User: The target is a DUF6415 family natural product biosynthesis protein from an unclassified Streptomyces.

Target sequence: MLGLLRRWAWTALDSEAVLDDVATALDGMTPSEEAIGTFVRRLRGHLMQLVDIAVSTRVRQKSAYADILIQQARALRAEEMPGGHHRGVPHLRRTAWFVSELLDQLVALGSIEGAA

Starting nanobody, numbered sequentially along the chain: QVQLVESGGGLVQAGGSLRLSCAASGRTSNIVAMGWFRQAPGKEREFVAAIRWSTRITYYADSVKGRFTISRDNAKNTVYLQMNSLKPEDTAVYYCAAWDEASVLEDFRTNPAYWGQGTQVTVSS

Predicted starting complex, target first:
């Protein structure tokens, strides 16, 4: 029974979806004001998966920088959703770029399988 | 600090190709990504492509996907932008940019840690 609870914390990462969402957010074409919140929430979902992988693969014991990134990821997740298009688009881009950084470090440290 | 020097710009006919280079020098050990932005007259600077330094994961603006390729040279701290199937709307000043560890929570578009001086690309009909 307890094994099932621990397994839900380790879900398969869809790295193609992460990379696609990051690329879309970094593009000069931006989502509508209505869609920004949905897109930020999706990126935060990716962020939480990456943090879960980082913790379960003990990257904090391998890299002081990765430990800093995990702390920053939790802070970013806890930020209020900015209202409106003006504040929302920069927040979306900042979130996407941070997700990209954490993914890059986890691939480099062997926590996530990267391209060969 | 870090200096970024672009080269390879010029005049080319529509349908042609150019290859831009950006060499990074100085204190490059904290660079986490490099990339390209462009700015046409009277328009805002826009993202073109970026490459992660460690893993070579790449990102492209939709307007250039399938036509432009970003790559890097491990030995020279240099990134390249291969631009194929060029169109008149690709005409712009192209700027190399670099991001470092100190700016990971900064705005991607306005706060790269370093910028190059720019190189002109002109695509004629």
């Amino acid at each position: 029974m307890l094994g099932l609870l621990r397994r839900w914390a380790w879900t398969a990462l869809d790295s193609e979806a992460v990379l696609d969402d990051v690329a879309t957010a970094l593009d000069g074409m931006t989502p509508s004001e209505e869609a920004i919140g949905t897109f930020v929430r999706r990126l935060r979902g990716h962020l939480m998966q990456l943090v879960d992988i980082a913790v379960s693969t003990r990257v904090r014991q391998k890299s002081a920088y990765a430990d800093i990134l995990i702390q920053q990821a939790r802070a970013l997740r806890a930020e209020e959703m900015p209202g409106g298009h003006h504040r929302g688009v920069p927040h979306l881009r900042r979130t996407a770029w941070f997700v990209s950084e954490l993914l890059d470090q986890l691939v480099a440290l062997g926590s996530i399988e990267g391209a060969a | 600090q870090v200096q970024l020097v672009e080269s390879g710009g010029g005049l080319v006919q529509a349908g042609g190709s150019l290859r831009l280079s950006c060499a990074a020098s100085g204190r490059t050990s904290n660079i986490v990504a490099m990339g390209w932005f462009r700015q046409a007259p009277g328009k805002e600077r826009e993202f073109v492509a970026a490459i992660r330094w460690s893993t070579r994961i790449t990102y492209y603006a939709d307007s250039v996907k399938g036509r432009f390729t970003i790559s890097r040279d491990n030995a020279k701290n240099t990134v390249y932008l291969q631009m194929n199937s060029l169109k008149p709307e690709d005409t712009a000043v192209y700027y190399c940019a670099a991001w470092d560890e100190a700016s990971v929570l900064e705005d991607f578009r306005t706060n790269p840690a370093y910028w190059g001086q720019g190189t002109q690309v002109t695509v004629s009909s």

All structures and binding effects here are computed predictions, with no experimental measurements behind them.

Judge the candidate with binder edits A50R and F108W: does binding to the target drop?

Model: Yes, predicted binding drops sharply, so the starting nanobody remains the working design. Binder Ala50 in CDR2 has no stable target contact, while Phe108 in CDR3 rests against target Leu26 and Trp97. The candidate cannot be placed reliably on the target, so its contacts are unknown. Both edits add bulk and may crowd the interface, but neither can be blamed alone.

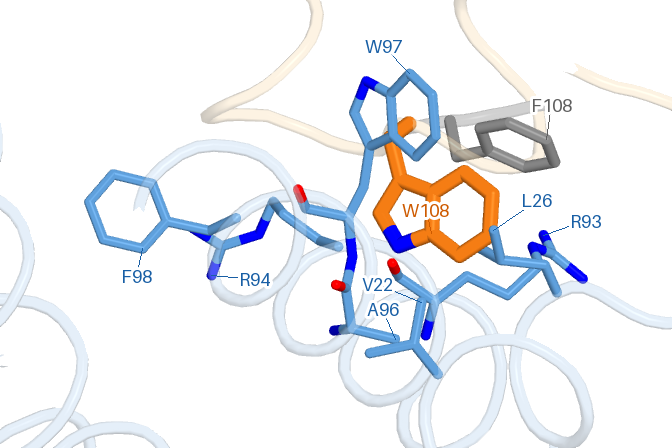
F108W overlaid on the earlier pose near target Leu26, Arg93 and Trp97, with the old side chain gray, the new one orange and target residues blue. In every panel, a dashed line is a polar contact in that particular model; the text goes by what most predictions agree on, which may be fewer bonds.

User: How would you describe the impact of T55S with E106Q on binding?

Model: Positive, according to the prediction, and both edits enter the working design. In CDR2, binder Thr55 hydrogen-bonds to target Asp104 through its backbone and side chain, and lies against target Val107 and Ala108. Serine, a methyl group smaller, keeps all of this except the Ala108 contact. Nearby, binder Ile57 gains contact with target Leu103.

In CDR3, binder residue 106 loses its negative charge but only grazes target Arg94 either way. The smaller serine may let CDR2 settle more closely, though either edit could account for the gain.

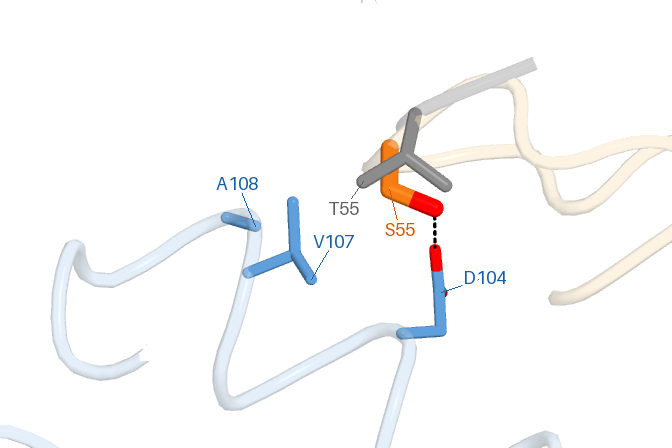
T55S beside target Asp104, Val107 and Ala108.

User: Relative to the working design, is the candidate with L105V and D107Y a tighter or a looser binder?

Model: Much looser, as modelled, so neither edit is kept. In CDR3, binder Leu105 sits against target Gln72 and Phe98 and makes a backbone hydrogen bond to target Arg94. Binder Asp107 touches target Pro90 and forms a salt bridge with target Arg93.

With the edits, the nanobody shifts: its Val105 only brushes target Tyr65, and its Tyr107 leans on target Arg94. Binder Arg52 also loses its contact with target Trp97, and binder Asp62 its backbone hydrogen bond to target Asp27. Both the shorter hydrophobic side chain and the missing charge could unseat the loop.

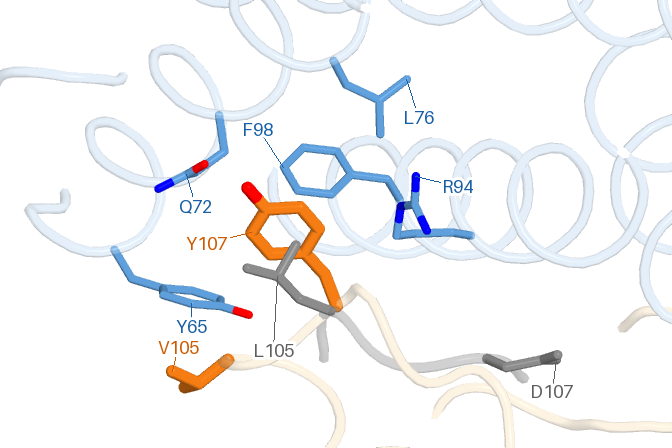
L105V and D107Y, with the old binder overlaid on the new pose, near target Tyr65, Gln72, Arg94 and Phe98.

User: Is the version with A50G and D107F a better binder than the working design?

Model: No, it is predicted to be far poorer and is set aside. Binder Ala50 only skims target Trp97, whereas binder Asp107 pairs with target Arg93. No dependable pose emerges for the candidate. Phenylalanine cannot form that salt bridge, and glycine may loosen the base of CDR2, but their effects cannot be separated.

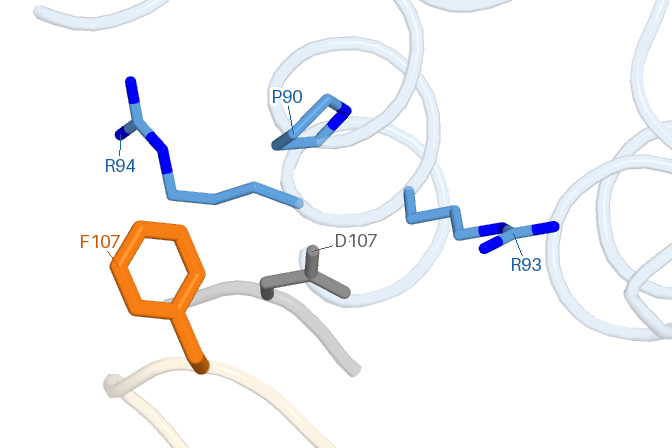
D107F beside target Pro90, Arg93 and Arg94.

User: Judge V32I with T110I: does binding drop?

Model: Yes, computed binding falls steeply, and the working design stands. Binder Val32 in CDR1 lies against target Glu101, while binder Thr110 in CDR3 has no lasting target contact. The candidate's placement is uncertain, and the old contacts do little to explain so large a loss. Extra bulk at 32 or a changed loop shape around 110 are only possibilities.

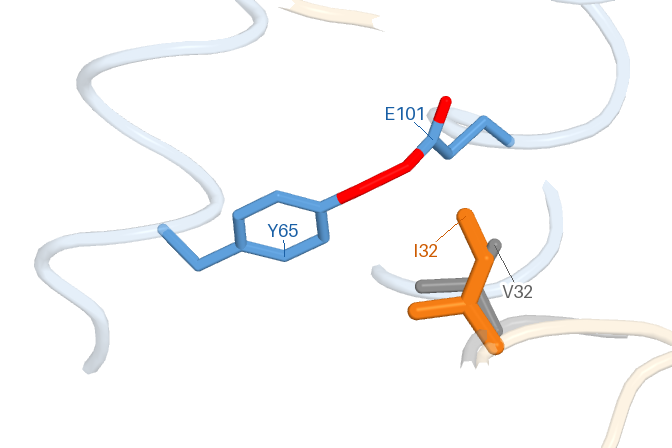
V32I beside target Tyr65 and Glu101.

User: What impact do I57T and D107N have together?

Model: Strongly negative, the prediction suggests, so both are left behind. Binder Ile57 in CDR2 makes a hydrophobic contact with target Leu103, for which threonine is smaller and more polar. Asparagine roughly preserves the shape of binder Asp107 but lacks the charge that complements target Arg93. Either change could matter, and there is no trustworthy pose to show new contacts.

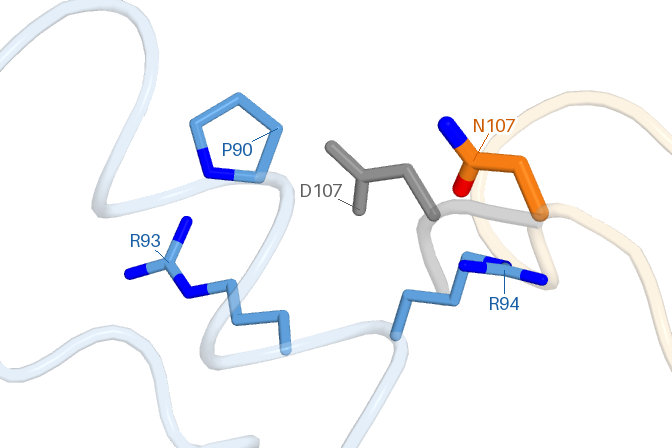
D107N near target Pro90, Arg93 and Arg94.

User: Does Q106W alone make a tighter or a looser binder?

Model: A far looser one is predicted, so glutamine stays. Binder Gln106 hardly reaches target Arg94, yet with tryptophan the nanobody finds no convincing position. That faint contact does not explain the result. The large ring may clash or reshape CDR3, which suggests that a lightly engaged position need not have room to spare.

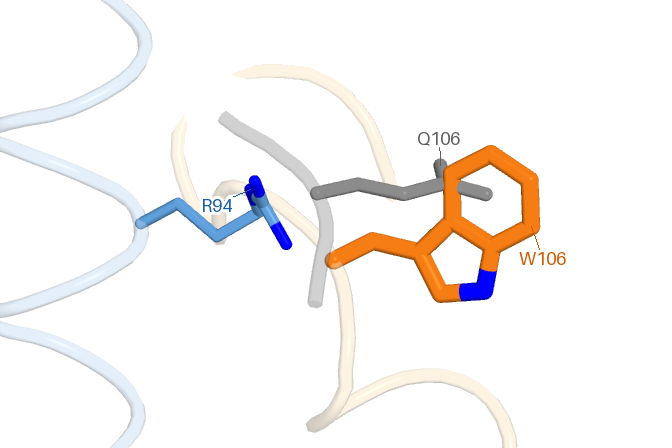
Q106W beside target Arg94.

User: Is the candidate with A33V and D107N better than the working design?

Model: No, its expected binding is much poorer, and it is dropped. Binder Ala33 in CDR1 sits against target Trp97, where a branched valine may not fit. The other edit again removes the binder's negative charge opposite target Arg93. With no reliable pose and the edits made together, both explanations remain inferences.

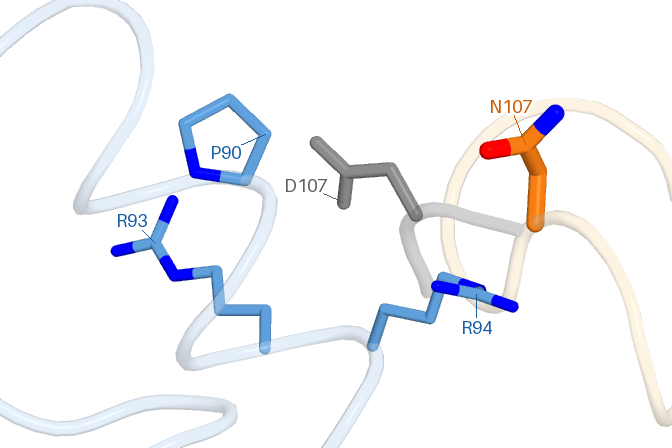
D107N with target Pro90, Arg93 and Arg94 around it.

User: Judge Y59I: does binding drop?

Model: Yes, it drops heavily in the prediction, so tyrosine stays. Binder Tyr59 in CDR2 spreads across the hydrophobic target residues Leu19, Val22, Ala23 and Leu26, and hydrogen-bonds to target Ser100. Isoleucine keeps Val22 and Ala23 and picks up target Trp97, but gives up the rest. Binder Asp107 also loses its salt bridge to target Arg93. The site seems to suit a broad ring with a polar tip, and isoleucine offers neither.

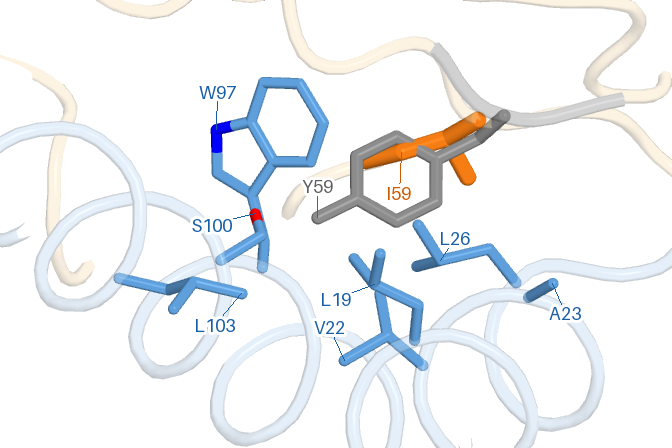
Y59I among target Leu19, Val22, Ala23, Leu26, Trp97 and Ser100.

User: How would you describe the impact of F108P?

Model: Positive: predicted binding improves, and F108P joins T55S and E106Q in the working design. Binder Phe108 contacts target Leu26, Arg93 and Trp97, and proline contacts the same residues, so the contacts alone do not explain the gain. Proline restricts the backbone and may hold CDR3 in a suitable shape, or its compact ring may fit more easily. A tight space would also fit the earlier loss with tryptophan, although that came with A50R.

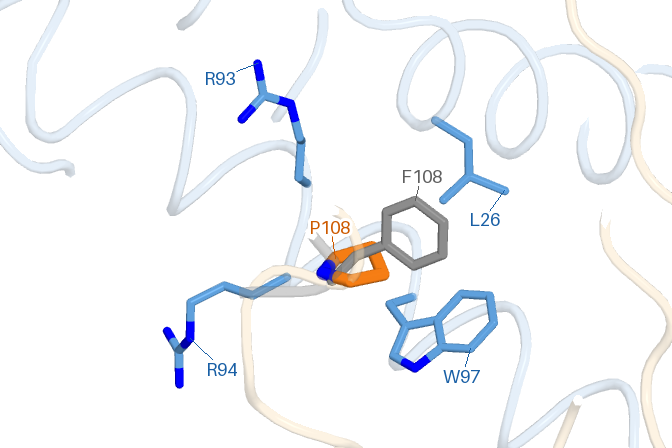
F108P beside target Leu26, Arg93, Arg94 and Trp97.

User: Relative to that working design, is D107Q tighter or looser?

Model: Far looser by prediction, so aspartate is retained. Binder Asp107 lies against target Pro90 and salt-bridges to target Arg93, whereas glutamine merely brushes target Arg94. This edit isolates position 107 and shows that changing it is enough for a large computed loss. Glutamine is longer as well as neutral, but lost charge is the feature it shares with the tyrosine, phenylalanine and asparagine variants, making that the likeliest reason.

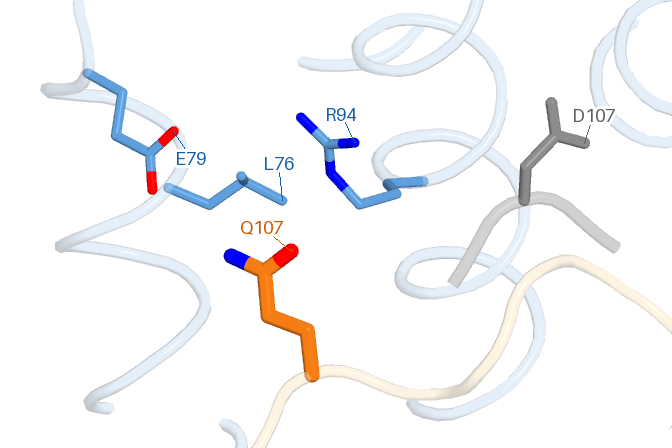
D107Q, with the old binder overlaid on the new pose, near target Leu76, Glu79 and Arg94.

User: Do R52I and L105F make a better binder?

Model: No, the modelled binder is much poorer, and neither edit carries forward. Binder Arg52 in CDR2 lies along target Trp97, hydrogen-bonds to target Ser100 and forms salt bridges with target Glu101 and Asp104. Isoleucine cannot supply those polar interactions. Phenylalanine may also be too bulky where binder Leu105 meets target Gln72 and Phe98. The candidate has no well-defined pose, and each edit's share is unknown.

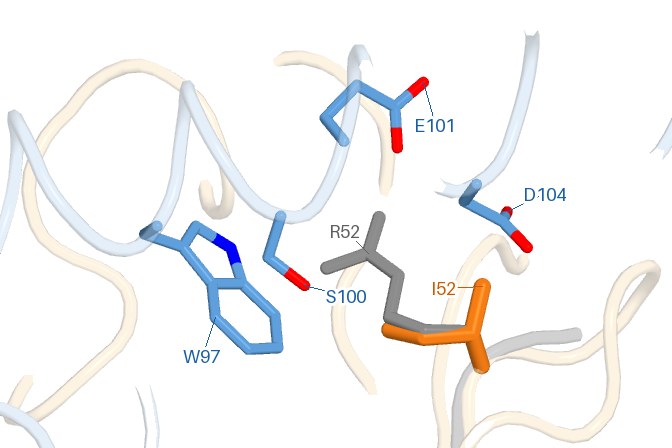
R52I overlaid on the earlier pose beside target Trp97, Ser100, Glu101 and Asp104.

User: Judge S55M: does binding drop?

Model: Yes, predicted binding drops, though less severely than in the preceding losses, and serine stays. At binder position 55, methionine keeps the backbone hydrogen bond to target Asp104 and the contact with target Val107, and reaches target Ala108. However, the side-chain hydrogen bond to Asp104 disappears, as does binder Arg52's salt bridge to that residue. Binder Ile57 now touches Asp104, but the added packing apparently does not make up for the missing hydroxyl.

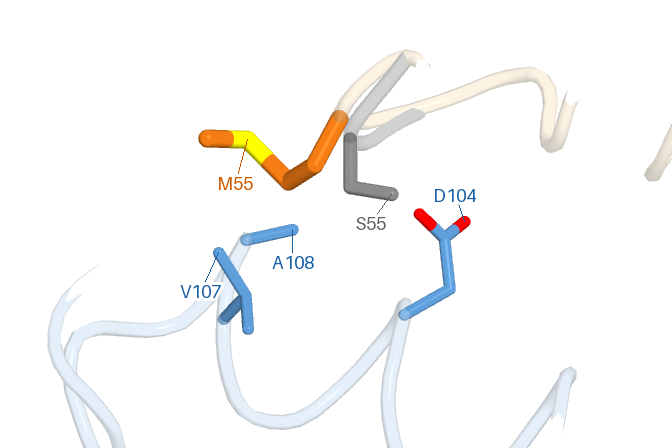
S55M beside target Asp104, Val107 and Ala108.

User: What is the impact of S55K with D107Y?

Model: Very negative in the computed comparison, leaving the working design unchanged. Lysine might seem a match for target Asp104, but it replaces the short hydrogen-bonding side chain of binder Ser55 with a long, flexible one. Tyrosine removes the binder's charge pairing with target Arg93. No credible pose results, and since every candidate lacking Asp107 fares badly, this says little about lysine itself.

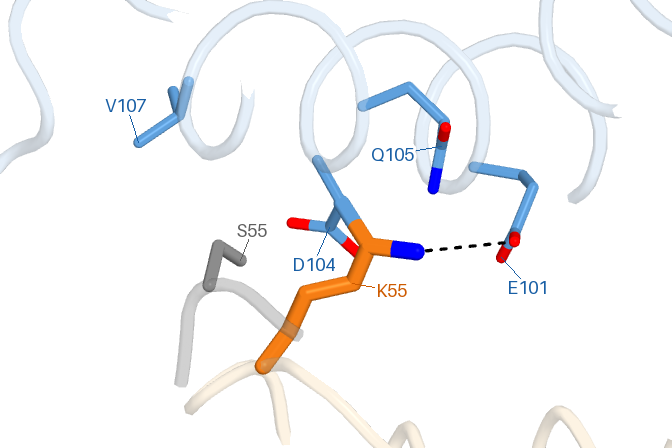
S55K near target Glu101, Asp104, Gln105 and Val107.

User: Is the Y59E candidate tighter or looser than the working design?

Model: It is expected to be much looser and is not adopted. Glutamate keeps binder Tyr59's hydrogen bond to target Ser100 and its contact with target Val22, but loses target Leu19, Ala23 and Leu26. Binder Arg52 also trades its salt bridge with target Asp104 for a hydrogen bond to the backbone of target Trp97. A charged group probably suits this hydrophobic patch poorly. Together with Y59I, this suggests that neither a hydrogen bond nor hydrophobicity alone replaces tyrosine.

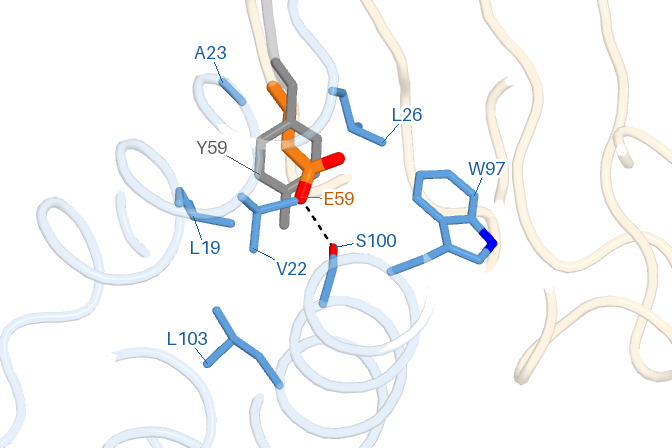
Y59E among target Leu19, Val22, Ala23, Leu26 and Ser100.

User: Is the S54F version a better binder?

Model: No, the two are predicted to be on par, so serine remains. Binder Ser54 in CDR2 sits just within reach of target Asp104, Gln105 and Ala108. Phenylalanine makes fuller contact with Asp104 and Ala108 without a clear benefit, perhaps because this partly polar spot offers an aromatic ring little burial.

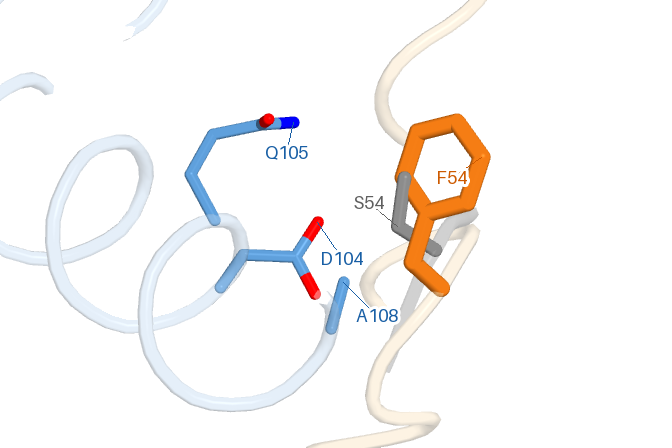
S54F beside target Asp104, Gln105 and Ala108.

User: Judge R109L: does binding drop?

Model: No, predicted binding holds about steady, and the working design keeps arginine. Binder Arg109 in CDR3 hydrogen-bonds to the backbone of target Leu26 but lies against target Arg93, another positive charge. Leucine touches both residues, with neither the hydrogen bond nor the repulsion. Elsewhere, binder Asp62 gains packing against target Asp27, and binder Arg52 again swaps its salt bridge with target Asp104 for a hydrogen bond to the backbone of target Trp97. The gains and losses plausibly cancel.

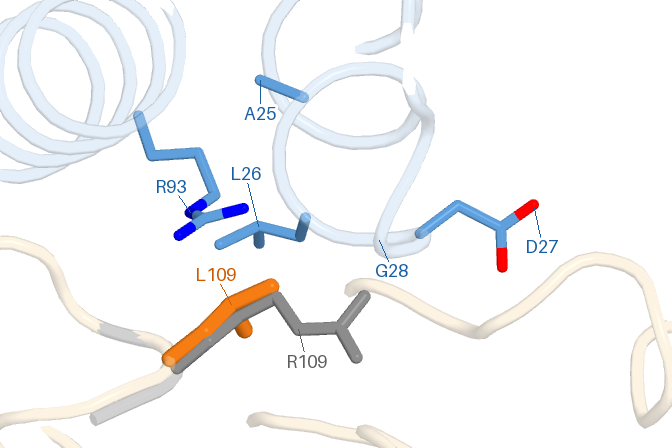
R109L near target Leu26, Asp27 and Arg93.

User: Which design comes out best overall?

Model: The working design carrying T55S, E106Q and F108P. It is predicted to bind far better than the starting nanobody, and its interface is modelled with confidence.

Final sequence: QVQLVESGGGLVQAGGSLRLSCAASGRTSNIVAMGWFRQAPGKEREFVAAIRWSSRITYYADSVKGRFTISRDNAKNTVYLQMNSLKPEDTAVYYCAAWDEASVLQDPRTNPAYWGQGTQVTVSS

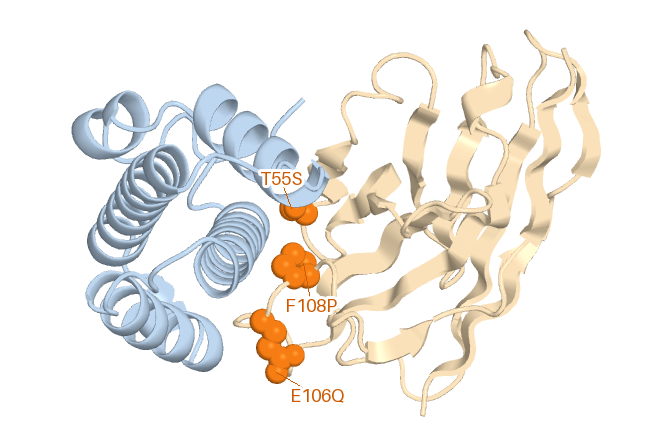
The whole final complex, with the target pale blue, the binder pale orange and the side chains changed by T55S, E106Q and F108P as orange spheres.

User: What does this target want from a binder?

Model: The predictions favor a binder that surrounds target Trp97 with close packing and matches the charges on either side. The clearest evidence from single edits supports aspartate at binder position 107, opposite target Arg93, and tyrosine at 59, covering the target's hydrophobic patch from Leu19 to Leu26 while bonding to Ser100. They also favor a small hydroxyl side chain at binder position 55, facing target Asp104, and proline over phenylalanine at 108.

Binder Arg52 appears well suited to target Glu101 and Asp104, although the Asp104 salt bridge can be lost without a net predicted penalty. Binder Val32, Ala33, Ile57 and Leu105 supply packing with small or aliphatic side chains. The case for keeping these and Arg52 is less certain, because they change only in paired edits.

The predictions argue against neutralizing binder position 107, removing the ring at 59, or placing methionine at 55 or tryptophan at 106. Phenylalanine at 54 and leucine at 109 are tolerated, but their added hydrophobic contact brings no clear gain in predicted binding.